Side-chain substitutions in a minibinder against a bacterial DUF4183 protein

The target is a bacterial DUF4183 domain-containing protein.

Target sequence: MAFTTYLADALVNEIFGAVNFTPPTTIYIGLSSTLPTVAGGNITEPAIGTNGYARASVANNTTNFPTTSSNNKSNGVAINFPTSTGSWLAAAQLGYLFFSDTATGGNILGFAALNNPQVVASSGATLSFAAGSLTITIN

Starting binder sequence: SNAPDGANPDDPNHVWFVISLPDALKARLRKEVRRRLRKKPDISRANKREVFDEVLAEQKGMTDEEYVHLMVVLLLIVLKVGKEVEAEQKLRNQ

Computed backbone of the complex, before any changes:
Amino acid sequence: MAFTTYLADALVNEIFGAVNFTPPTTIYIGLSSTLPTVAGGNITEPAIGTNGYARASVANNTTNFPTTSSNNKSNGVAINFPTSTGSWLAAAQLGYLFFSDTATGGNILGFAALNNPQVVASSGATLSFAAGSLTITIN
Amino acid sequence: SNAPDGANPDDPNHVWFVISLPDALKARLRKEVRRRLRKKPDISRANKREVFDEVLAEQKGMTDEEYVHLMVVLLLIVLKVGKEVEAEQKLRNQ
């Protein structure tokens, strides 16, 4: 699990270079059945717009990502996927999440494995990440 | 174990995303970064970038994922050590 090379390069260039990085106004979180790569590849995402799947979205602000210790950050609010209207990705095990700056396609910022892979096999599922459940620590 | 049909909406997994390097490597990087920054006339963004690039370029034999972890952790090391060395320089210039 890692940041992508896109994000790492952007951070280095922003902090130590003359190139501005504009943080996304909305953070999008998608699901993949396969482990993404640091290049932002190998993503097998449920089809956006099919059976209610869309990336979860959260406004990128201090309410939703509160100031914490200098090496630790967590979501301050629940992050919710839309309610399913059918299976996602043919009920495959969705074992990974990824962060993006767009609702579809876009730059992939990072990815992580889920402790428990998720399966959405039917309509009516409401997948959610509770406040504090998405924690990033840099040591 | 078998996952049930449909996700439990009230029990999402906690995801602990840890970006780290081995302690011995971090200690070596801190020492090397401090040594190079102490030789700079000031702790400007350009001087910090030069030290970052030089130290990064000397690390070999890493996978792509390890290299990204290195970039992120080294970035933070240069920022933290940079503040320390900058404070040292200000005291010496008084």
């Amino acid at each position: 699990m890692a940041f992508t090379t896109y994000l790492a390069d952007a951070l280095v260039n922003e902090i130590f270079g003359a190139v501005n990085f504009t943080p996304p106004t909305t953070i999008y979180i998608g699901l993949s059945s396969t482990l993404p790569t640091v290049a932002g590849g190998n993503i097998t995402e449920p089809a956006i717009g099919t059976n209610g799947y869309a990336r979860a979205s959260v406004a990128n602000n201090t309410t939703n990502f509160p100031t914490t210790s200098s090496n630790n950050k967590s979501n301050g609010v629940a992050i919710n996927f839309p309610t399913s209207t059918g299976s996602w990705l043919a009920a495959a095990q969705l074992g990974y999440l990824f962060f993006s700056d767009t609702a579809t396609g876009g730059n992939i910022l990072g990815f992580a494995a889920l402790n428990n892979p998720q399966v959405v096999a039917s309509s009516g599922a409401t997948l959610s990440f509770a406040a504090g459940s998405l924690t990033i620590t840099i040591n | 174990s078998n996952a049930p049909d449909g996700a439990n909406p009230d029990d999402p997994n906690h995801v602990w995303f840890v970006i780290s390097l081995p302690d011995a490597l971090k200690a070596r990087l801190r020492k090397e970064v401090r040594r190079r920054l102490r030789k700079k006339p000031d702790i400007s963004r350009a001087n910090k970038r030069e030290v970052f690039d030089e130290v990064l370029a000397e690390q070999k034999g890493m996978t792509d994922e390890e290299y990204v972890h290195l970039m992120v952790v080294l970035l933070l090391i240069v920022l933290k050590v940079g503040k320390e060395v900058e404070a040292e320089q200000k005291l010496r210039n008084q």

All structures and changes in binding described here are computational predictions, not laboratory measurements.

1. The starting binder is the first parent. Ala3→Gly alters a loop residue that has no consistent contact with the target. Predicted binding is essentially unchanged, and the parent stays. The glycine only grazes target Thr126, so the missing methyl group probably matters little.

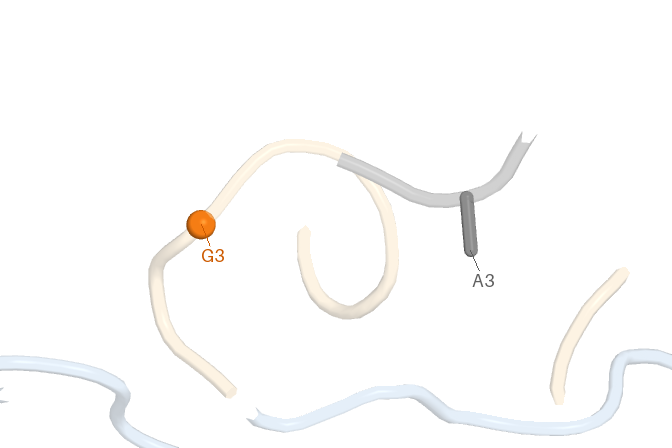
Ala3→Gly with the binders superimposed, the old side chain gray and the new orange; target residues, blue in close-ups, are too distant to appear here. Only one of the repeated predictions is pictured each time, with dashes for its possible hydrogen bonds; the description keeps to bonds found in a majority of the models.

2. Asn13→Val + Val72→Glu replaces a loop residue that hydrogen-bonds to target Asn116 and a helix 3 residue lying against target Phe3 and Ile138. The variant ranks far lower and is dropped. It cannot be placed reliably on the target, so its contacts are unknown. Burying a charge among hydrophobic side chains is a likely cause, though losing the asparagine's hydrogen bond may also contribute.

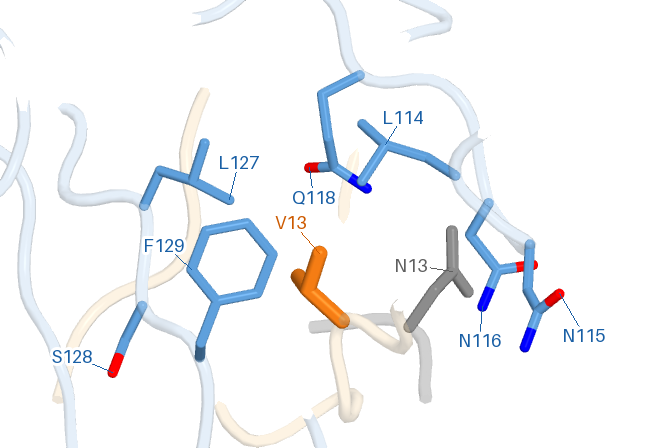
Asn13→Val, with target residues including Asn115, Asn116, Gln118 and Phe129.

3. In Phe52→Tyr + Met71→Arg, the original helix 2 phenylalanine touches target Val12 and Phe16, and the helix 3 methionine touches target Ala8 and Asp9. The pair ranks level with the parent and is not kept. Tyr52 retains both contacts, while Arg71 stays against Ala8 and forms a salt bridge with Asp9. Losses elsewhere, including the hydrogen bond from binder Arg49 to target Asn13, may offset the new charge pair.

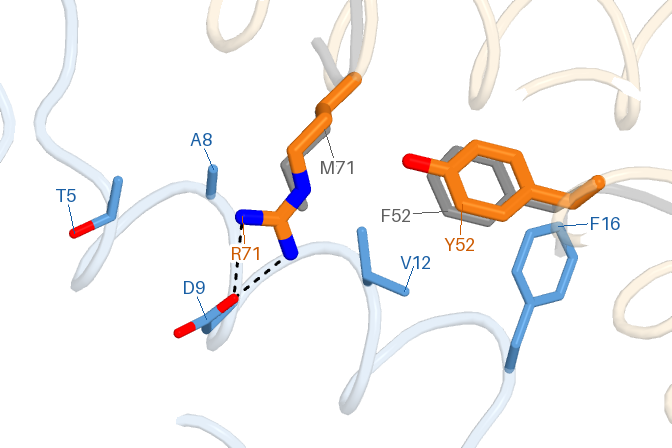
Phe52→Tyr + Met71→Arg beside target Ala8, Asp9, Val12 and Phe16.

4. Phe17→Ile falls in strand 1, where the ring contacts target Met1, Phe111, Ala112 and Ile136, and the backbone pairs with target Thr135 and Thr137. The substitution is predicted to improve binding, and this variant becomes the parent. Ile17 keeps the backbone hydrogen bonds and the contacts with Ala112 and Ile136, but no longer reaches Met1 or Phe111. Beta-branched residues favor strands, which may outweigh the reduced contact.

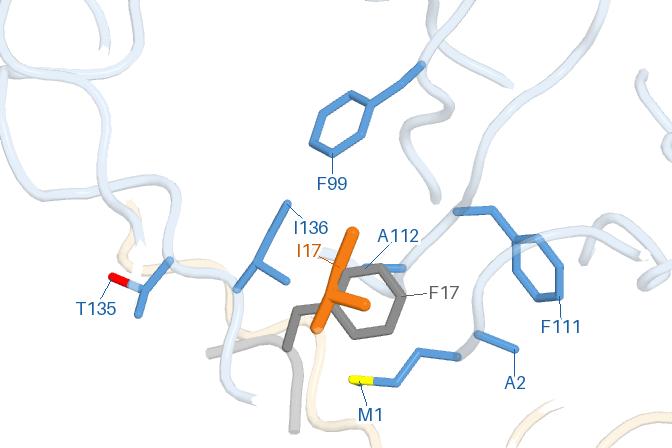
Phe17→Ile among target Met1, Phe99, Phe111, Ala112 and Ile136.

5. Lys48→Met changes a helix 2 residue resting on target Phe16. Predicted binding is stronger, and Met48 is carried forward. The methionine meets the same ring, while binder Arg45 loses its contact with it. An uncharged side chain of similar length may suit this aromatic surface, although the contacts show no clear gain.

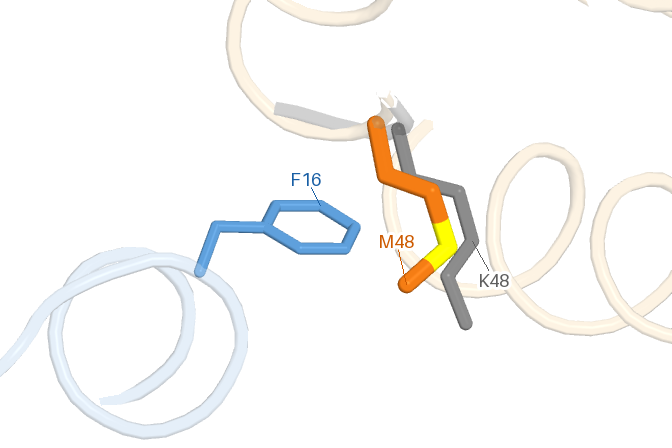
Lys48→Met next to target Phe16.

6. Phe52→Tyr + Leu75→Ile involves two residues that both touch target Val12 and Phe16; Leu75, in helix 3, also reaches target Leu11 and Ile15. Together the substitutions are predicted to stabilize the complex, and both enter the parent. The new side chains keep the same partners. Elsewhere, binder Val72 gains a contact with target Ala8, binder Asp11 meets target Ser133, and the backbone of binder Pro12 hydrogen-bonds to target Asn116. The binder may settle a little differently, but neither substitution is tested alone, so the credit belongs to the pair.

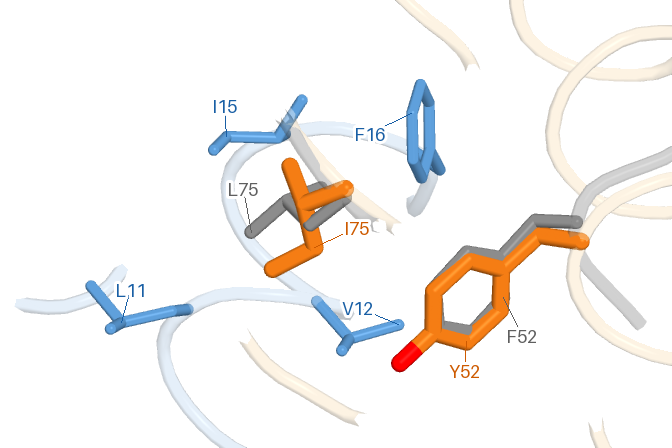
Phe52→Tyr + Leu75→Ile with target Leu11, Val12, Ile15 and Phe16.

7. His14→Tyr + Ile19→Val alters a loop and the adjoining strand 1. The histidine touches target Ser133 and hydrogen-bonds to target Thr135 and Asn115, while the isoleucine contacts target Ala2, Phe3 and Ile138. The ranking hardly moves, so the parent stands. Tyr14 lacks the bond to Thr135 and Val19 misses Ala2, but both preserve their backbone hydrogen bonds, which may explain the tolerance.

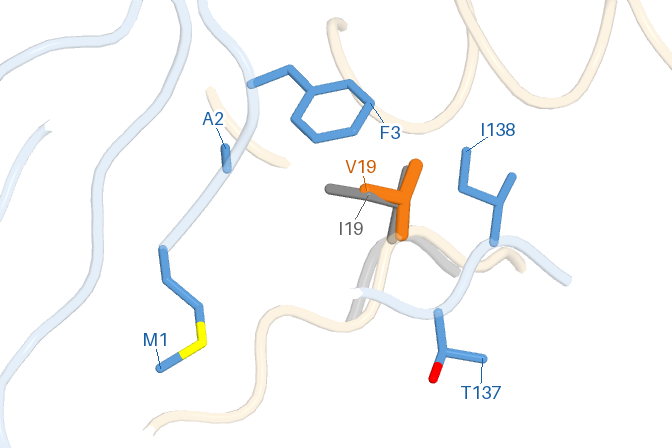
Ile19→Val near target Ala2, Phe3, Thr137 and Ile138.

8. Ser20→Glu + Lys26→Leu replaces residues in strand 1 and helix 1 that only brush target Asn139. Predicted binding is much weaker, and the pair is discarded. Glu20 gains a hydrogen bond to Asn139, Leu26 remains peripheral, and binder Ile19 loses target Ala2. The contacts do not explain so large a drop. Both substitutions make the binder more negative near the end of the target chain, which could be unfavorable.

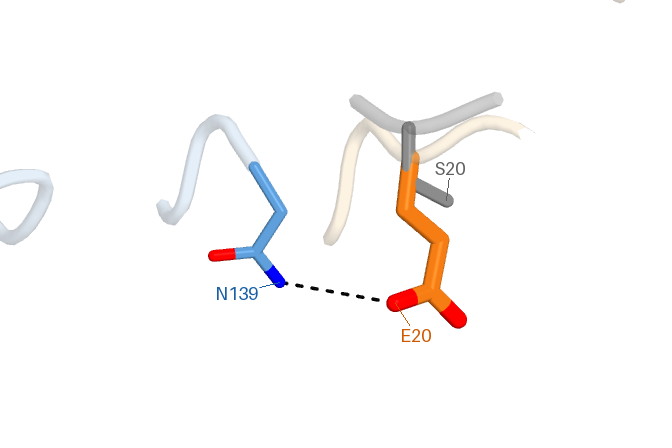
Ser20→Glu beside target Asn139.

9. Val72→Phe enlarges the helix 3 residue that sits against target Phe3, Ala8 and Ile138. It is predicted to impair binding severely and is not kept. The ring retains Phe3 and Ala8 and reaches target Leu7 and Leu11, but loses Ile138, and binder Val68 comes away from target Phe3. The site probably has room only for a small side chain.

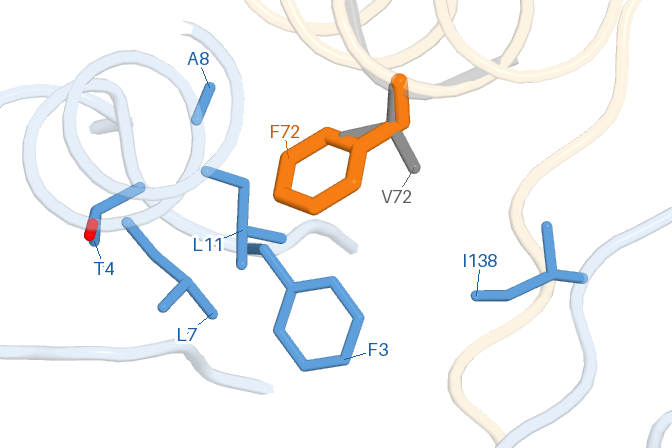
Val72→Phe among target Phe3, Leu7, Ala8, Leu11 and Ile138.

10. Gly6→Gln + Ala7→His lies in the binder's N-terminal loop, where both residues skim target Gly132 and the alanine also skims target Thr135. Predicted binding stays about the same, and the parent is retained. Gln6 makes only glancing contacts, including target Thr68 and Asn72, and His7 has no lasting partner. This stretch seems to contribute little.

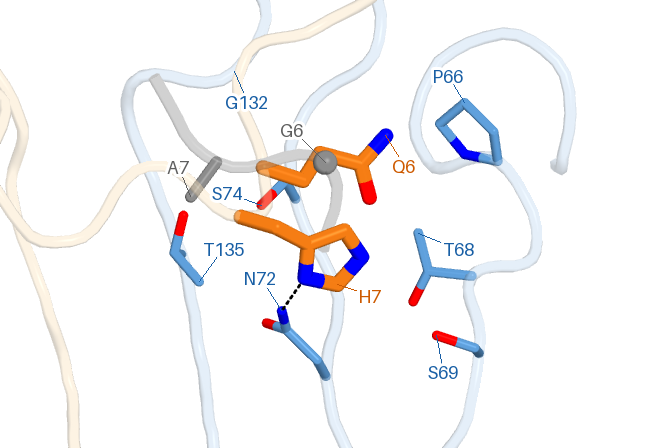
Gly6→Gln + Ala7→His near target Thr68, Asn72, Ser74, Gly132 and Thr135.

11. Met48→Lys reverses round 5 at the position resting on target Phe16. The variant ranks alongside the parent, which keeps Met48. Lysine also lies against the ring, and binder Arg45 regains its contact there. Methionine's earlier advantage may therefore depend on positions 52 and 75, which have since changed, or be less firm than it first appeared.

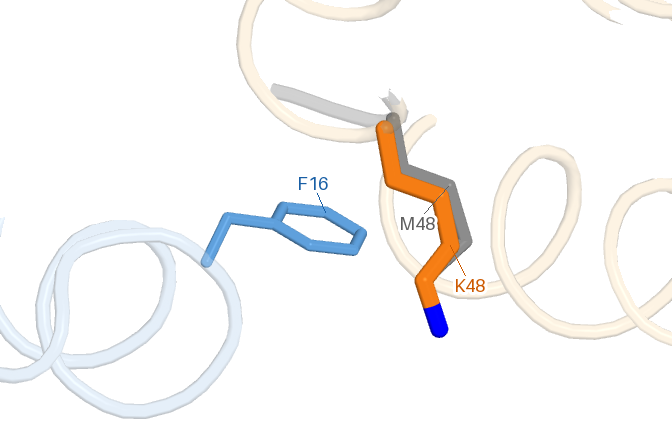
Met48→Lys next to target Phe16.

12. Tyr52→Ile exchanges the helix 2 ring that contacts target Val12 and Phe16 for a branched aliphatic group. This is predicted to destabilize the complex greatly, so Tyr52 stays. Ile52 touches only Phe16, and binder Pro12 and Asn13 lose hydrogen bonds to target Asn116 and Gln118. Phenylalanine and tyrosine both span Val12 and Phe16, which suggests that the position needs the reach of a ring.

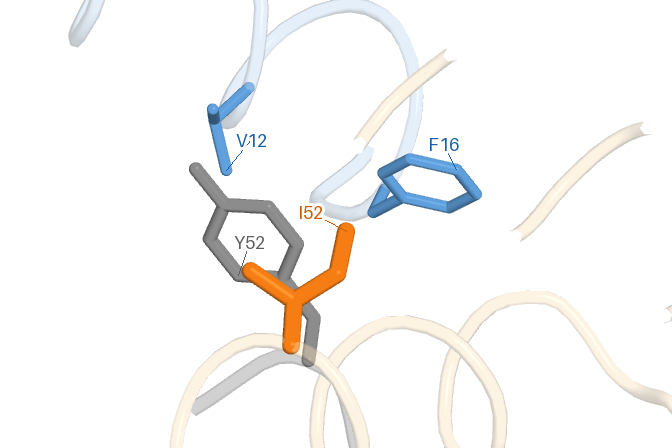
Tyr52→Ile with target Val12 and Phe16.

13. Ile75→Tyr changes the helix 3 residue that meets target Leu11, Val12, Ile15 and Phe16. The variant ranks far below the parent and is set aside. Tyr75 keeps the other partners but loses Leu11, and binder Arg49 separates from target Val12. A long ring with a polar tip probably fits poorly in a hydrophobic site that accepts leucine or isoleucine.

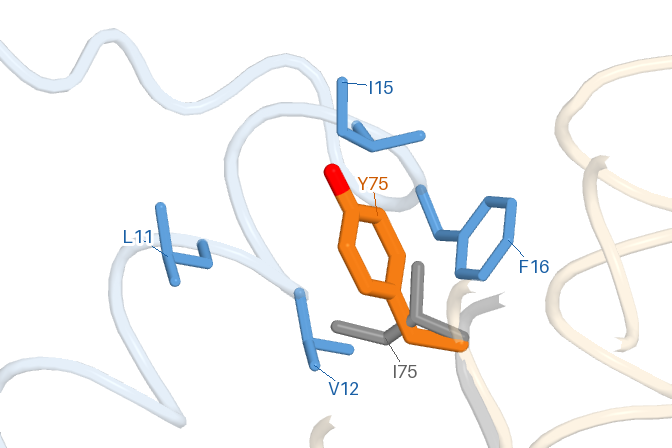
Ile75→Tyr with target Leu11, Val12, Ile15 and Phe16.

14. Asp5→Asn removes a charge from a loop residue in faint contact with target Asn72. No appreciable change in binding is predicted, and the parent remains. Asn5 has no persistent partner, consistent with a position at the fringe of the interface.

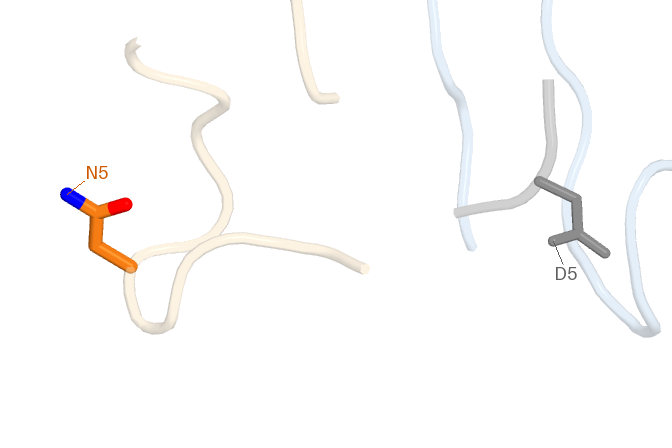
Asp5→Asn with the binders superimposed and no target residue near enough to show.

15. His14→Gln replaces the loop histidine that touches target Ser133 and hydrogen-bonds to target Thr135 and Asn115. It ranks about even with the parent and is not adopted. Gln14 keeps the Ser133 contact and the backbone bond to Asn115 but loses the bond to Thr135. As in round 7, that bond appears dispensable.

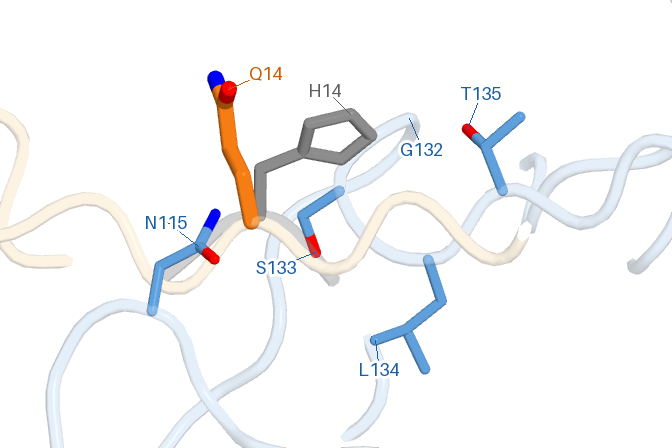
His14→Gln near target Asn115, Ser133 and Thr135.

16. Ala7→Gly trims a loop residue that lightly touches target Gly132 and Thr135. Predicted binding is much the same, and the parent is unchanged. Gly7 makes no steady contact. Like histidine in round 10, it is probably tolerated because this position hardly engages the target.

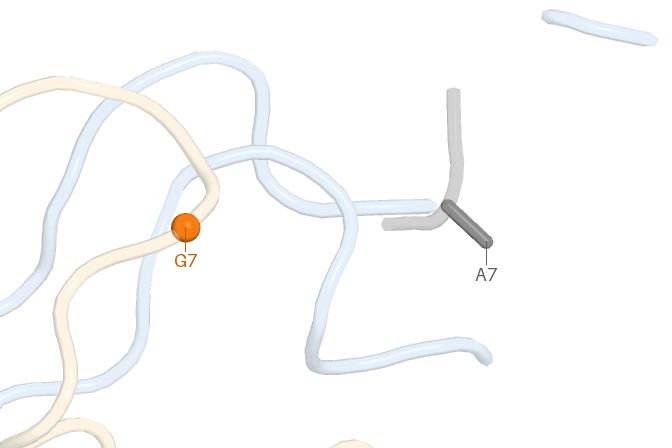
Ala7→Gly with the binders overlaid and no target residue within drawing range.

The best design is the parent established in round 6. It carries Phe17→Ile + Lys48→Met + Phe52→Tyr + Leu75→Ile and ranks far higher than the starting binder, with a confidently predicted interface.

Final binder sequence: SNAPDGANPDDPNHVWIVISLPDALKARLRKEVRRRLRKKPDISRANMREVYDEVLAEQKGMTDEEYVHLMVVLILIVLKVGKEVEAEQKLRNQ

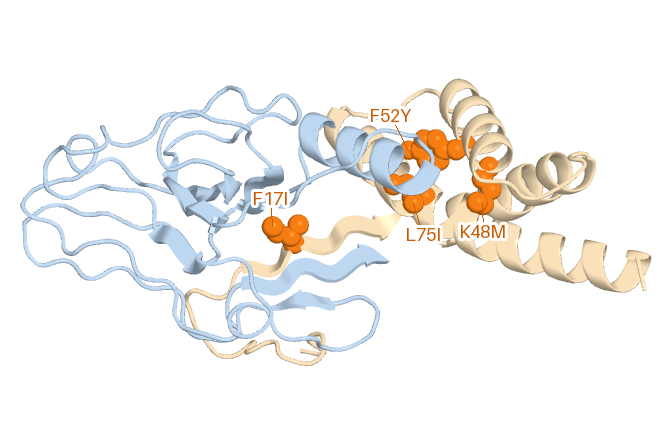
The final complex, with the target pale blue, the binder pale orange and the side chains that differ from the start as orange spheres.

The predictions favor a binder that engages both a strand edge and a hydrophobic helical face of this target. At the edge, binder Val15, Ile17 and Ile19 pair through their backbones with target Ser133, Thr135, Thr137 and Asn139, while their side chains cover target Leu134, Ile136 and Ile138. Beta-branched hydrophobic residues suit this strand, with isoleucine preferred over phenylalanine at position 17.

Against the helical face, size appears to matter as much as hydrophobicity. The predictions favor an aromatic ring at binder position 52 to span target Val12 and Phe16, a branched aliphatic residue at 75 to reach target Leu11, and a small nonpolar residue at 72 beside target Phe3 and Ile138. Position 48 accepts methionine or lysine against target Phe16, with methionine ahead in only one comparison.

Binder loop positions 3, 5, 6, 7 and 14 tolerate the substitutions tried but offer no predicted gain. The choices to avoid are phenylalanine at 72, tyrosine at 75 and isoleucine at 52, along with Asn13→Val + Val72→Glu and Ser20→Glu + Lys26→Leu, whose predicted costs are known only as pairs.